# Redesigning a minibinder against a VRR-NUC domain-containing protein

Target, a VRR-NUC domain-containing protein: MSESKLQKKILDWLKENGCWVFKTVVCNRSGIPDVIGCTPKGRLFGIEVKYGSNKASQLQEYNLREIAKRGGIAILAYDLETVKKEISNE

Starting minibinder: GADDDLSSDERERAAREAMRQLLRQMAAQYPNDDLAAIVEEALQAIERNDAEGFAAVMARMLDIIPLSPNQRRAFRQMFEFLRAVLEQMRANQ

Folding the sequences together gives this model.
């Protein structure tokens, strides 16, 4: 499985579970999370999708913390199960 | 290692493009001529790194779209995050 295929699985699951989901094509260089959106209960989330041993950059980690500071759900996800757990437990 | 020149300019251009893509996706879900004008104002504020102008335009957007309380809260949180991205880019100049 590739990072882009994992991202697609995450996007599909989020949409099937009532989330508003947005994706950007160039986010890796921006530090903005690959997937950003809102839960049905009104919480912001940001998800940085990684595969294998790839690490989040300092800017990606900073932006995830900024989302968390504002009461959002900040996720660094190496698999779909992490996303399911974090989003379902809100 | 080499400084790979994801320079601050390249990162800023990518961040502005990401923000533009997000705004256009949001506007596409609520097609409205008044919203289109507001989105254009927001894009101008992004281009200038005008975090305060961006926040003001987004507040107007929230007044126009008939959102539930949950949707309004989520959009407000997202806009506050995007404002912070603009502030970070301005601080790096």
């Amino acid at each position: 499985m590739s990072e882009s295929k994992l991202q697609k699985k995450i996007l599909d699951w989020l949409k099937e579970n009532g989330c508003w989901v947005f994706k950007t094509v160039v986010c890796n260089r921006s530090g903005i999370p690959d997937v950003i959106g809102c839960t049905p209960k009104g919480r912001l989330f940001g998800i940085e999708v990684k595969y294998g041993s790839n690490k989040a950059s300092q800017l990606q980690e900073y932006n995830l913390r900024e989302i968390a500071k504002r009461g959002g759900i900040a996720i660094l996800a190496y698999d779909l199960e992490t996303v399911k757990k974090e989003i379902s437990n809100e | 290692g080499a400084d790979d020149d994801l320079s601050s300019d390249e990162r800023e251009r990518a961040a502005r493009e990401a923000m533009r893509q997000l705004l256009r996706q949001m506007a596409a879900q609520y097609p409205n001529d008044d919203l289109a004008a507001i989105v254009e104002e927001a894009l101008q504020a992004i281009e200038r790194n005008d975090a305060e102008g961006f926040a003001a335009v987004m507040a107007r957007m929230l007044d126009i779209i008939p959102l539930s309380p949950n949707q309004r809260r989520a959009f407000r949180q997202m806009f506050e995050f995007l404002r912070a991205v603009l502030e970070q880019m301005r601080a790096n100049q």

Every structure and binding outcome described here came from computation, not experiment.

## Step 1

E17D/Y30R/M78H changed binder residues that lay against target V26, W20 and F22/L44, respectively. Predicted affinity decreased sharply, and the starting design remained the incumbent. No reliable pose emerged. A polar histidine between greasy target side chains may have been costly, though the other mutations could also be responsible.

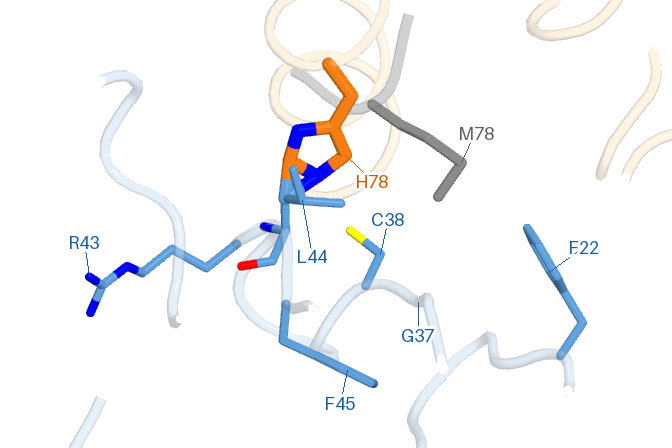
M78H near target F22, C38 and L44, with the old side chain gray, the new one orange and target residues blue. Each close-up shows one of several predicted models, with close polar atoms joined by dashes; the discussion ignores those that don't recur across predictions.

## Step 2

In R11P/E17M/A84F, binder R11 had grazed target R29, S30 and L59, E17 had rested on target V26, and A84 had just reached target E66 and R70. The set was predicted to be neutral and was dropped. P11 met target R29, M17 kept V26, and F84 spread over Y62, E66 and R70. Perhaps covering this largely polar patch offered little, or the helical proline offset a gain.

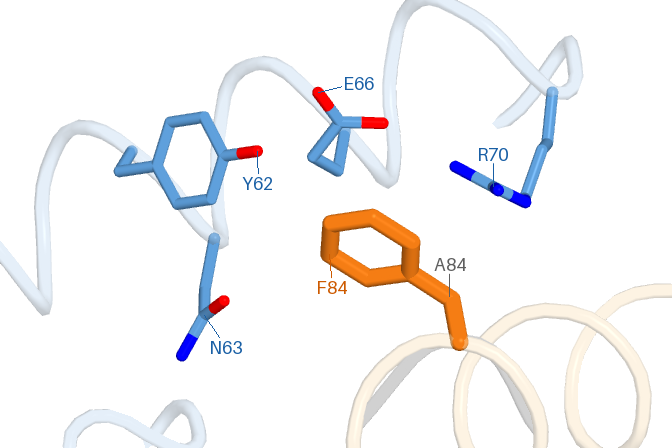
A84F with target Y62, N63, E66 and R70.

## Step 3

F81Y added a hydroxyl to a helix 4 ring seated against target P33, I36, N63, E66 and I67. It was predicted to boost binding and became the incumbent. The tyrosine gave up P33 and I36 but kept the rest and hydrogen-bonded to N63. That bond probably explained the gain: a polar-tipped ring suits a site where hydrophobic and polar groups meet.

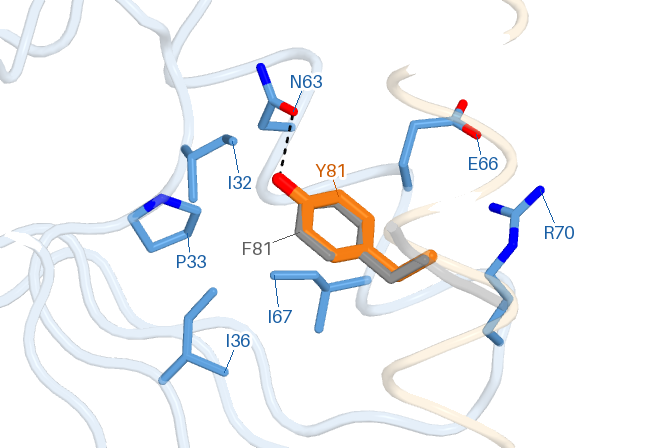
F81Y among target P33, I36, N63, E66 and I67.

## Step 4

Q21N/Y81K shortened a binder glutamine bonded to the backbone of target V25 and replaced the tyrosine at target N63, E66 and I67. The variant came out far behind in the prediction, with no trustworthy pose, and was discarded. Lysine probably could not replace the ring's flat packing surface, and asparagine may have fallen short of the backbone.

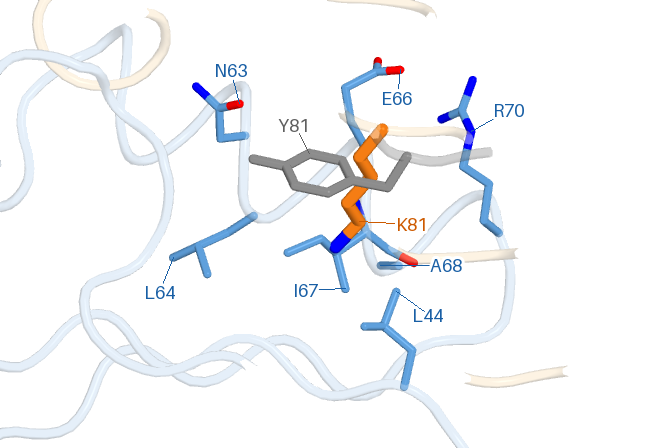
Y81K, overlaid on the earlier pose, near target N63, E66 and I67.

## Step 5

D3N/R11T/Q71W altered binder D3, which had no persistent contact, R11, which skimmed target R29, S30 and L59, and Q71, which leaned on target W20. Predicted affinity increased, making this the incumbent. N3 and T11 stayed peripheral, while W71 covered target C19, W20, C38, T39 and P40. Binder E10 also formed a salt bridge with target R29. The indole's broad coverage was a plausible contributor, but it was not tested alone.

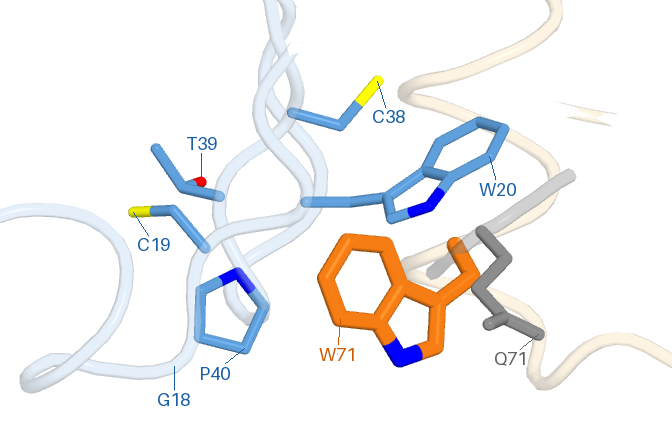
Q71W against target C19, W20, C38, T39 and P40.

## Step 6

Y30V/Q77W replaced a binder loop tyrosine now only brushing target W20 and a helix 4 glutamine that touched target L44 and G71 and bonded to the L44 backbone. The pair was predicted to be strongly deleterious and was rejected. No dependable pose remained. Tryptophan may have crowded the site and broken the backbone bond, or losing Y30 may have unsettled the binder.

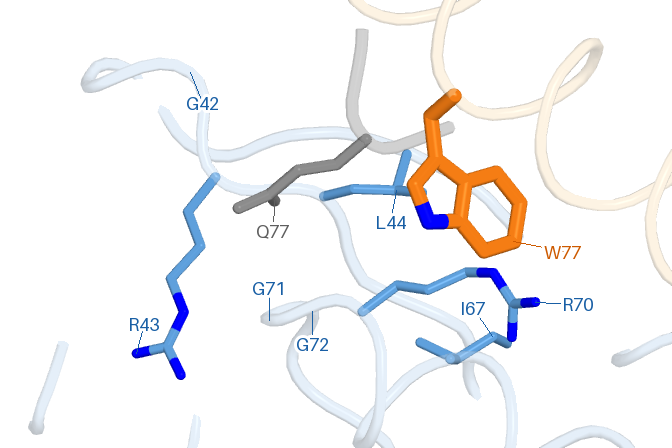
Q77W near target L44, R70 and G71.

## Step 7

W71N/F75L shrank two binder aromatics, W71 on the target patch around C19 and P40, and F75 on target W20 and C38. Predicted affinity hardly moved, so the incumbent stood. N71 retained only target W20, while L75 kept both partners. New contacts, including binder L67 on target W20, may have compensated. The indole thus appeared dispensable, at least alongside L75.

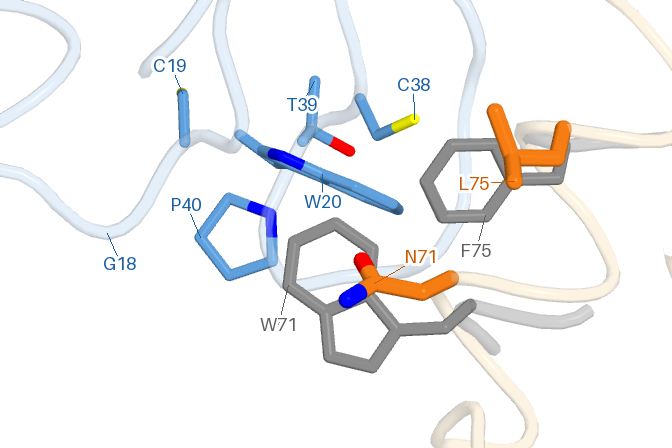
W71N/F75L near target C19, W20, C38 and P40.

## Step 8

E10P/L22F/Q25F targeted helix 1, where E10 paired with target R29, L22 contacted target F22 and I36, and Q25 touched target F22 and bonded to the K23 backbone. This was predicted to diminish binding greatly and was dropped. Both new rings reached target W20 and F22, but the salt bridge and backbone bond vanished, and binder A18, M26 and M78 lost contacts. The added bulk or the proline may have unseated the helix.

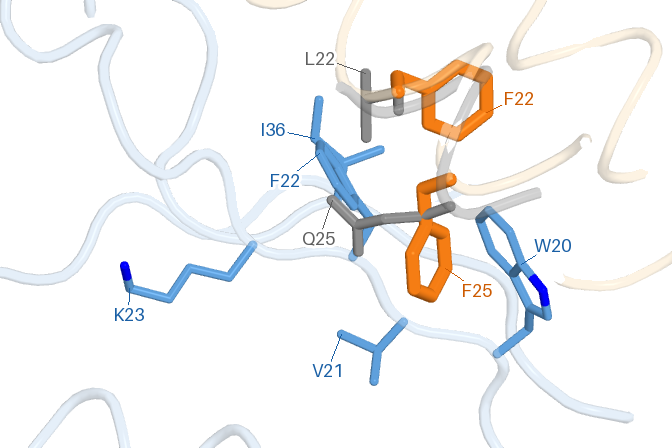
L22F/Q25F beside target W20, F22, K23 and I36.

## Step 9

L22I moved the branch point of the binder side chain on target F22 and I36. It came out level in the prediction and was not kept. Isoleucine held both partners and added target T24, while binder Q25 lost its backbone bond and M26 left target F22. Either isomer seemed to satisfy this hydrophobic site.

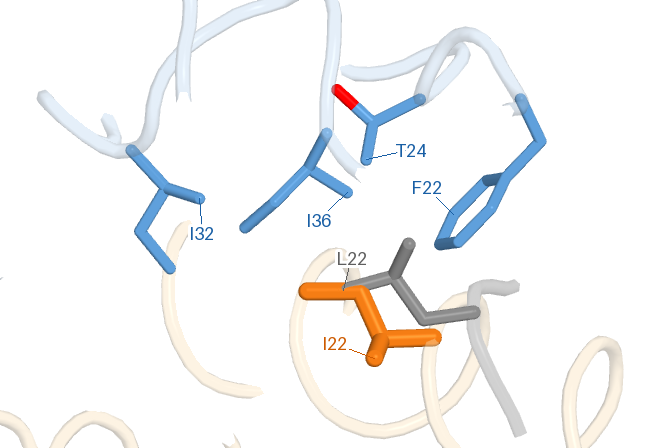
L22I with target F22, T24, I32 and I36.

## Step 10

S7F/E10D/A74L changed binder S7, which had no lasting contact, E10, the partner of target R29, and A74, nestled against target C38, G42 and R43. Predicted affinity decreased steeply, leaving the incumbent in place. No credible pose was found. Leucine may have fitted poorly so near the target backbone, and the shorter aspartate may have weakened the salt bridge.

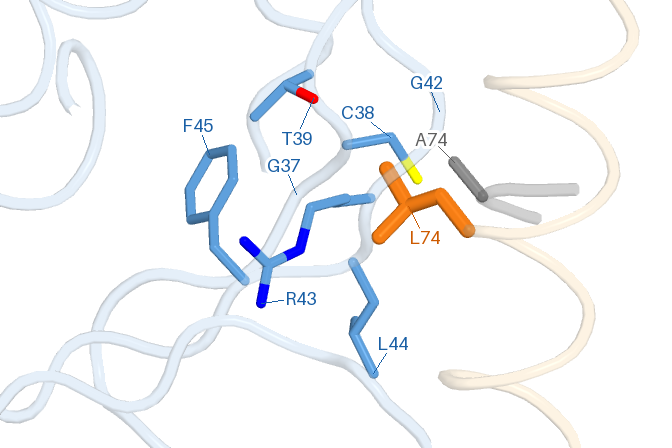
A74L, overlaid on the earlier pose, near target C38, G42 and R43.

## Step 11

E80S trimmed a helix 4 glutamate that made only glancing contact with target R70. The mutation was predicted to be neutral and was left behind. Serine hydrogen-bonded to R70, and binder Q29 bonded to the backbone of target V21. The new bonds perhaps only balanced the lost charge attraction.

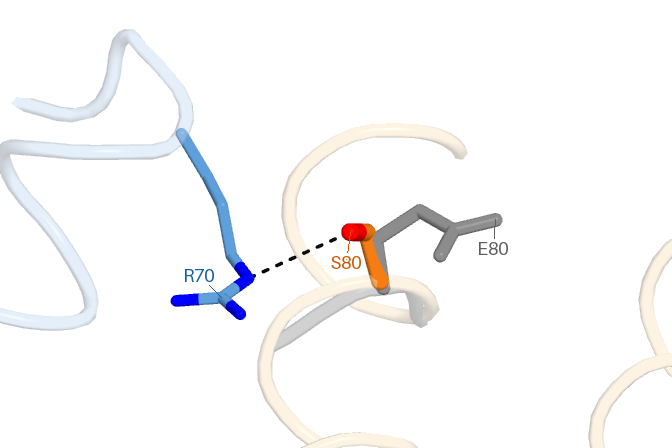
E80S beside target R70.

## Step 12

L22I/M26W/A74Y replaced binder L22 on target F22 and I36, M26 on target F22, and A74 on target C38, G42 and R43. Predicted affinity was essentially unchanged, and the incumbent stayed. I22 kept only target F22, and W26 turned to W20. Y74 lay across target W20, G37, C38, G42 and L44, with a main-chain hydrogen bond to G42. Position 74 could therefore accept a flat ring in this combination, although losses along helix 1 may have cancelled any benefit.

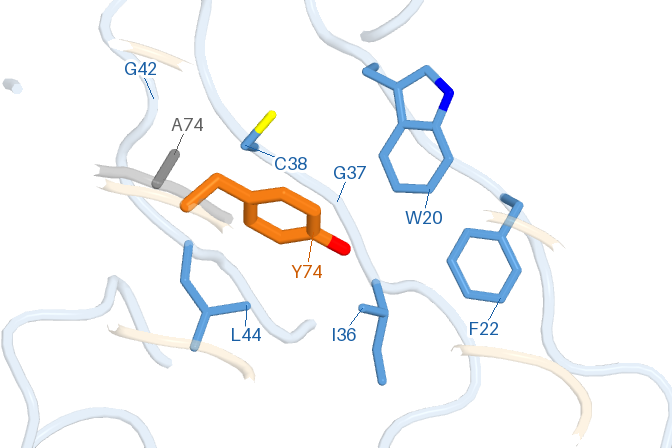
A74Y across target W20, G37, C38, G42 and L44.

## Step 13

F75Y put a hydroxyl on the binder ring resting on target W20 and C38. It was predicted to diminish binding and was rejected. Tyrosine kept only C38, binder M26 and M78 left target F22, and binder Q25 lost its backbone bond. Unlike at position 81, the hydroxyl found no target partner, and it probably disturbed a hydrophobic cluster that had accepted leucine.

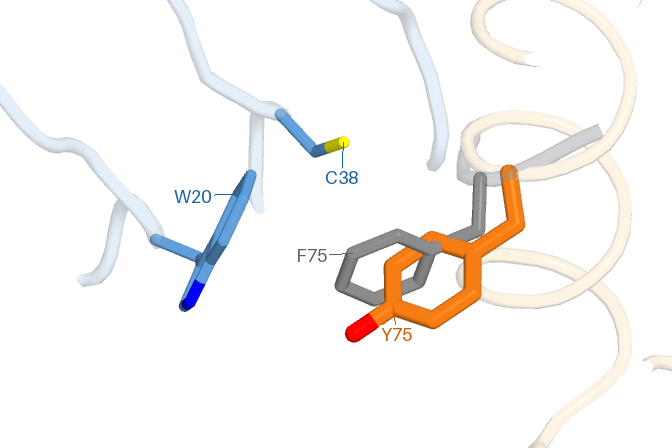
F75Y with target W20 and C38.

## Step 14

R73K/A74L altered binder R73, in light contact with target K41 and G42, and A74, against target C38, G42 and R43. The pair finished far behind in the prediction and was discarded, having produced no convincing pose. Since R73K was conservative and A74L also featured in step 10, leucine was the likelier cause. Given the tolerated tyrosine, its branched shape may have mattered more than its size.

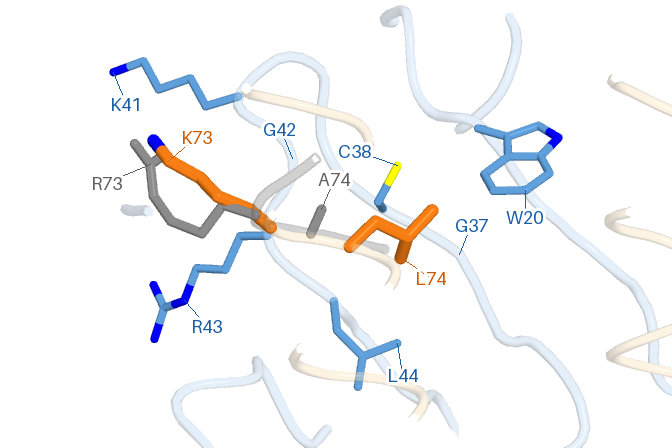
R73K/A74L near target C38, K41, G42 and R43.

## Step 15

A14E/A18I enlarged two helix 1 alanines that touched target S30 and T24, respectively. The mutations were predicted to be beneficial and gave the new incumbent. E14 contacted target C27 and R29, bonding to the R29 backbone and forming a salt bridge with its side chain. I18 fitted against target T24, N28 and I32. Charge pairing and fuller packing on this loop probably outweighed the backbone bonds to V25 and K23 that binder Q21 and Q25 lost, though neither mutation was isolated.

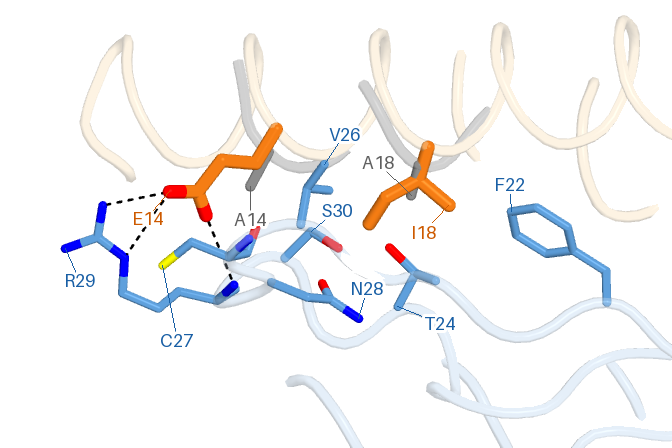
A14E/A18I along target T24, C27, N28 and R29.

## Step 16

A27V enlarged a helix 1 alanine with no regular target contact. Predicted affinity decreased markedly, so the mutation was dropped. Valine made no steady contact either, and binder I18 lost target N28, which hardly explained so large an effect. A β-branched residue may have strained the helix or the binder's internal packing.

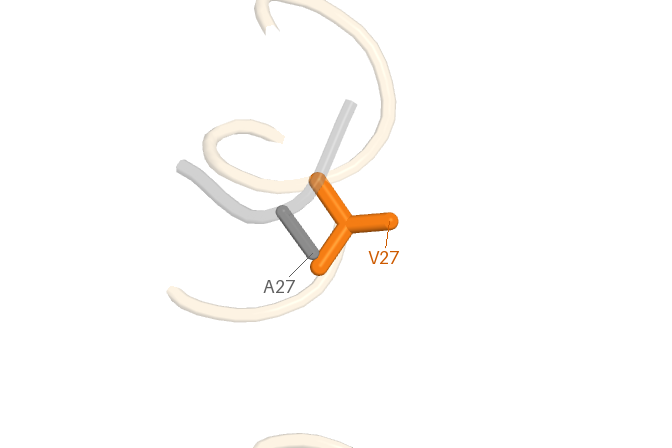
A27V, with the old binder overlaid on the new pose and no target residue close enough to draw.

## Step 17

T11R restored the binder's original arginine where threonine had skirted target R29 and S30. The reversion was predicted to be neutral, and T11 was retained. Arginine settled against both residues, while binder E17 lost target V26. Position 11 seemed permissive, suggesting that R11T had contributed little in step 5.

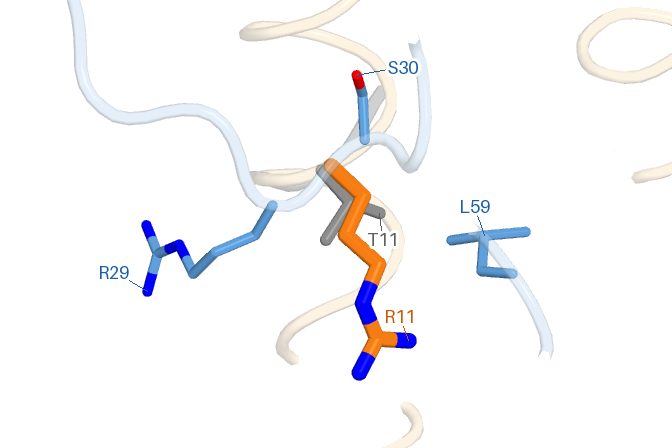
T11R near target R29, S30 and L59.

## Step 18

Q21S/L22V/A74L changed binder Q21 on target F22, L22 on target W20, F22 and I36, and A74 on target C38, G42 and R43. The set was predicted to diminish binding severely and was rejected. The pose shifted: S21 and L74 had no stable contacts, V22 kept only target F22, and binder N70 lost its bond to the P40 backbone. Leucine at 74 was again suspect, although the shortened helix 1 side chains may have shared the blame.

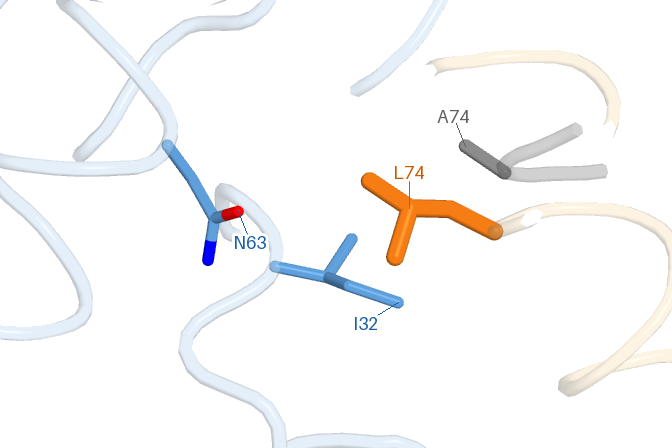
A74L, with the old binder overlaid on the new pose, and target I32 and N63.

## What the target wants

The best design was the incumbent from step 15, carrying D3N/R11T/A14E/A18I/Q71W/F81Y. It came out far ahead of the start in the prediction, with a confidently modelled interface.

Final minibinder: GANDDLSSDETEREAREIMRQLLRQMAAQYPNDDLAAIVEEALQAIERNDAEGFAAVMARMLDIIPLSPNWRRAFRQMFEYLRAVLEQMRANQ

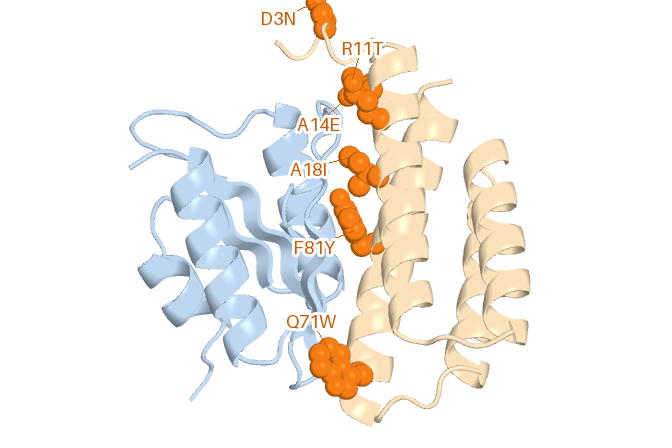
The final complex, with the target pale blue, the binder pale orange and side chains changed from the start as orange spheres.

The predictions favored hydrophobic cover for the target's strand residues W20, F22, I36, C38 and L44, supplied by leucine or isoleucine at binder position 22, methionine at 26 and 78, and phenylalanine at 75. Tryptophan at 71 extended that cover, though W71N/F75L did about as well.

Around this core, they favored matched polar groups. Binder Y81 gave the clearest single gain, bonding to target N63. Binder E10 and E14 paired with target R29, I18 filled space beside the same loop, and N70 and Q77 bonded to the target backbone. Binder positions 11 and 80 were tolerant.

The predictions disfavored tyrosine at binder position 75 and valine at 27, each tested alone. Leucine at 74 accompanied a large predicted loss whenever it appeared, always with other mutations, leaving alanine the safer choice. M78H, Q77W, Y81K and L22F/Q25F also warrant caution, although each was seen only in combination.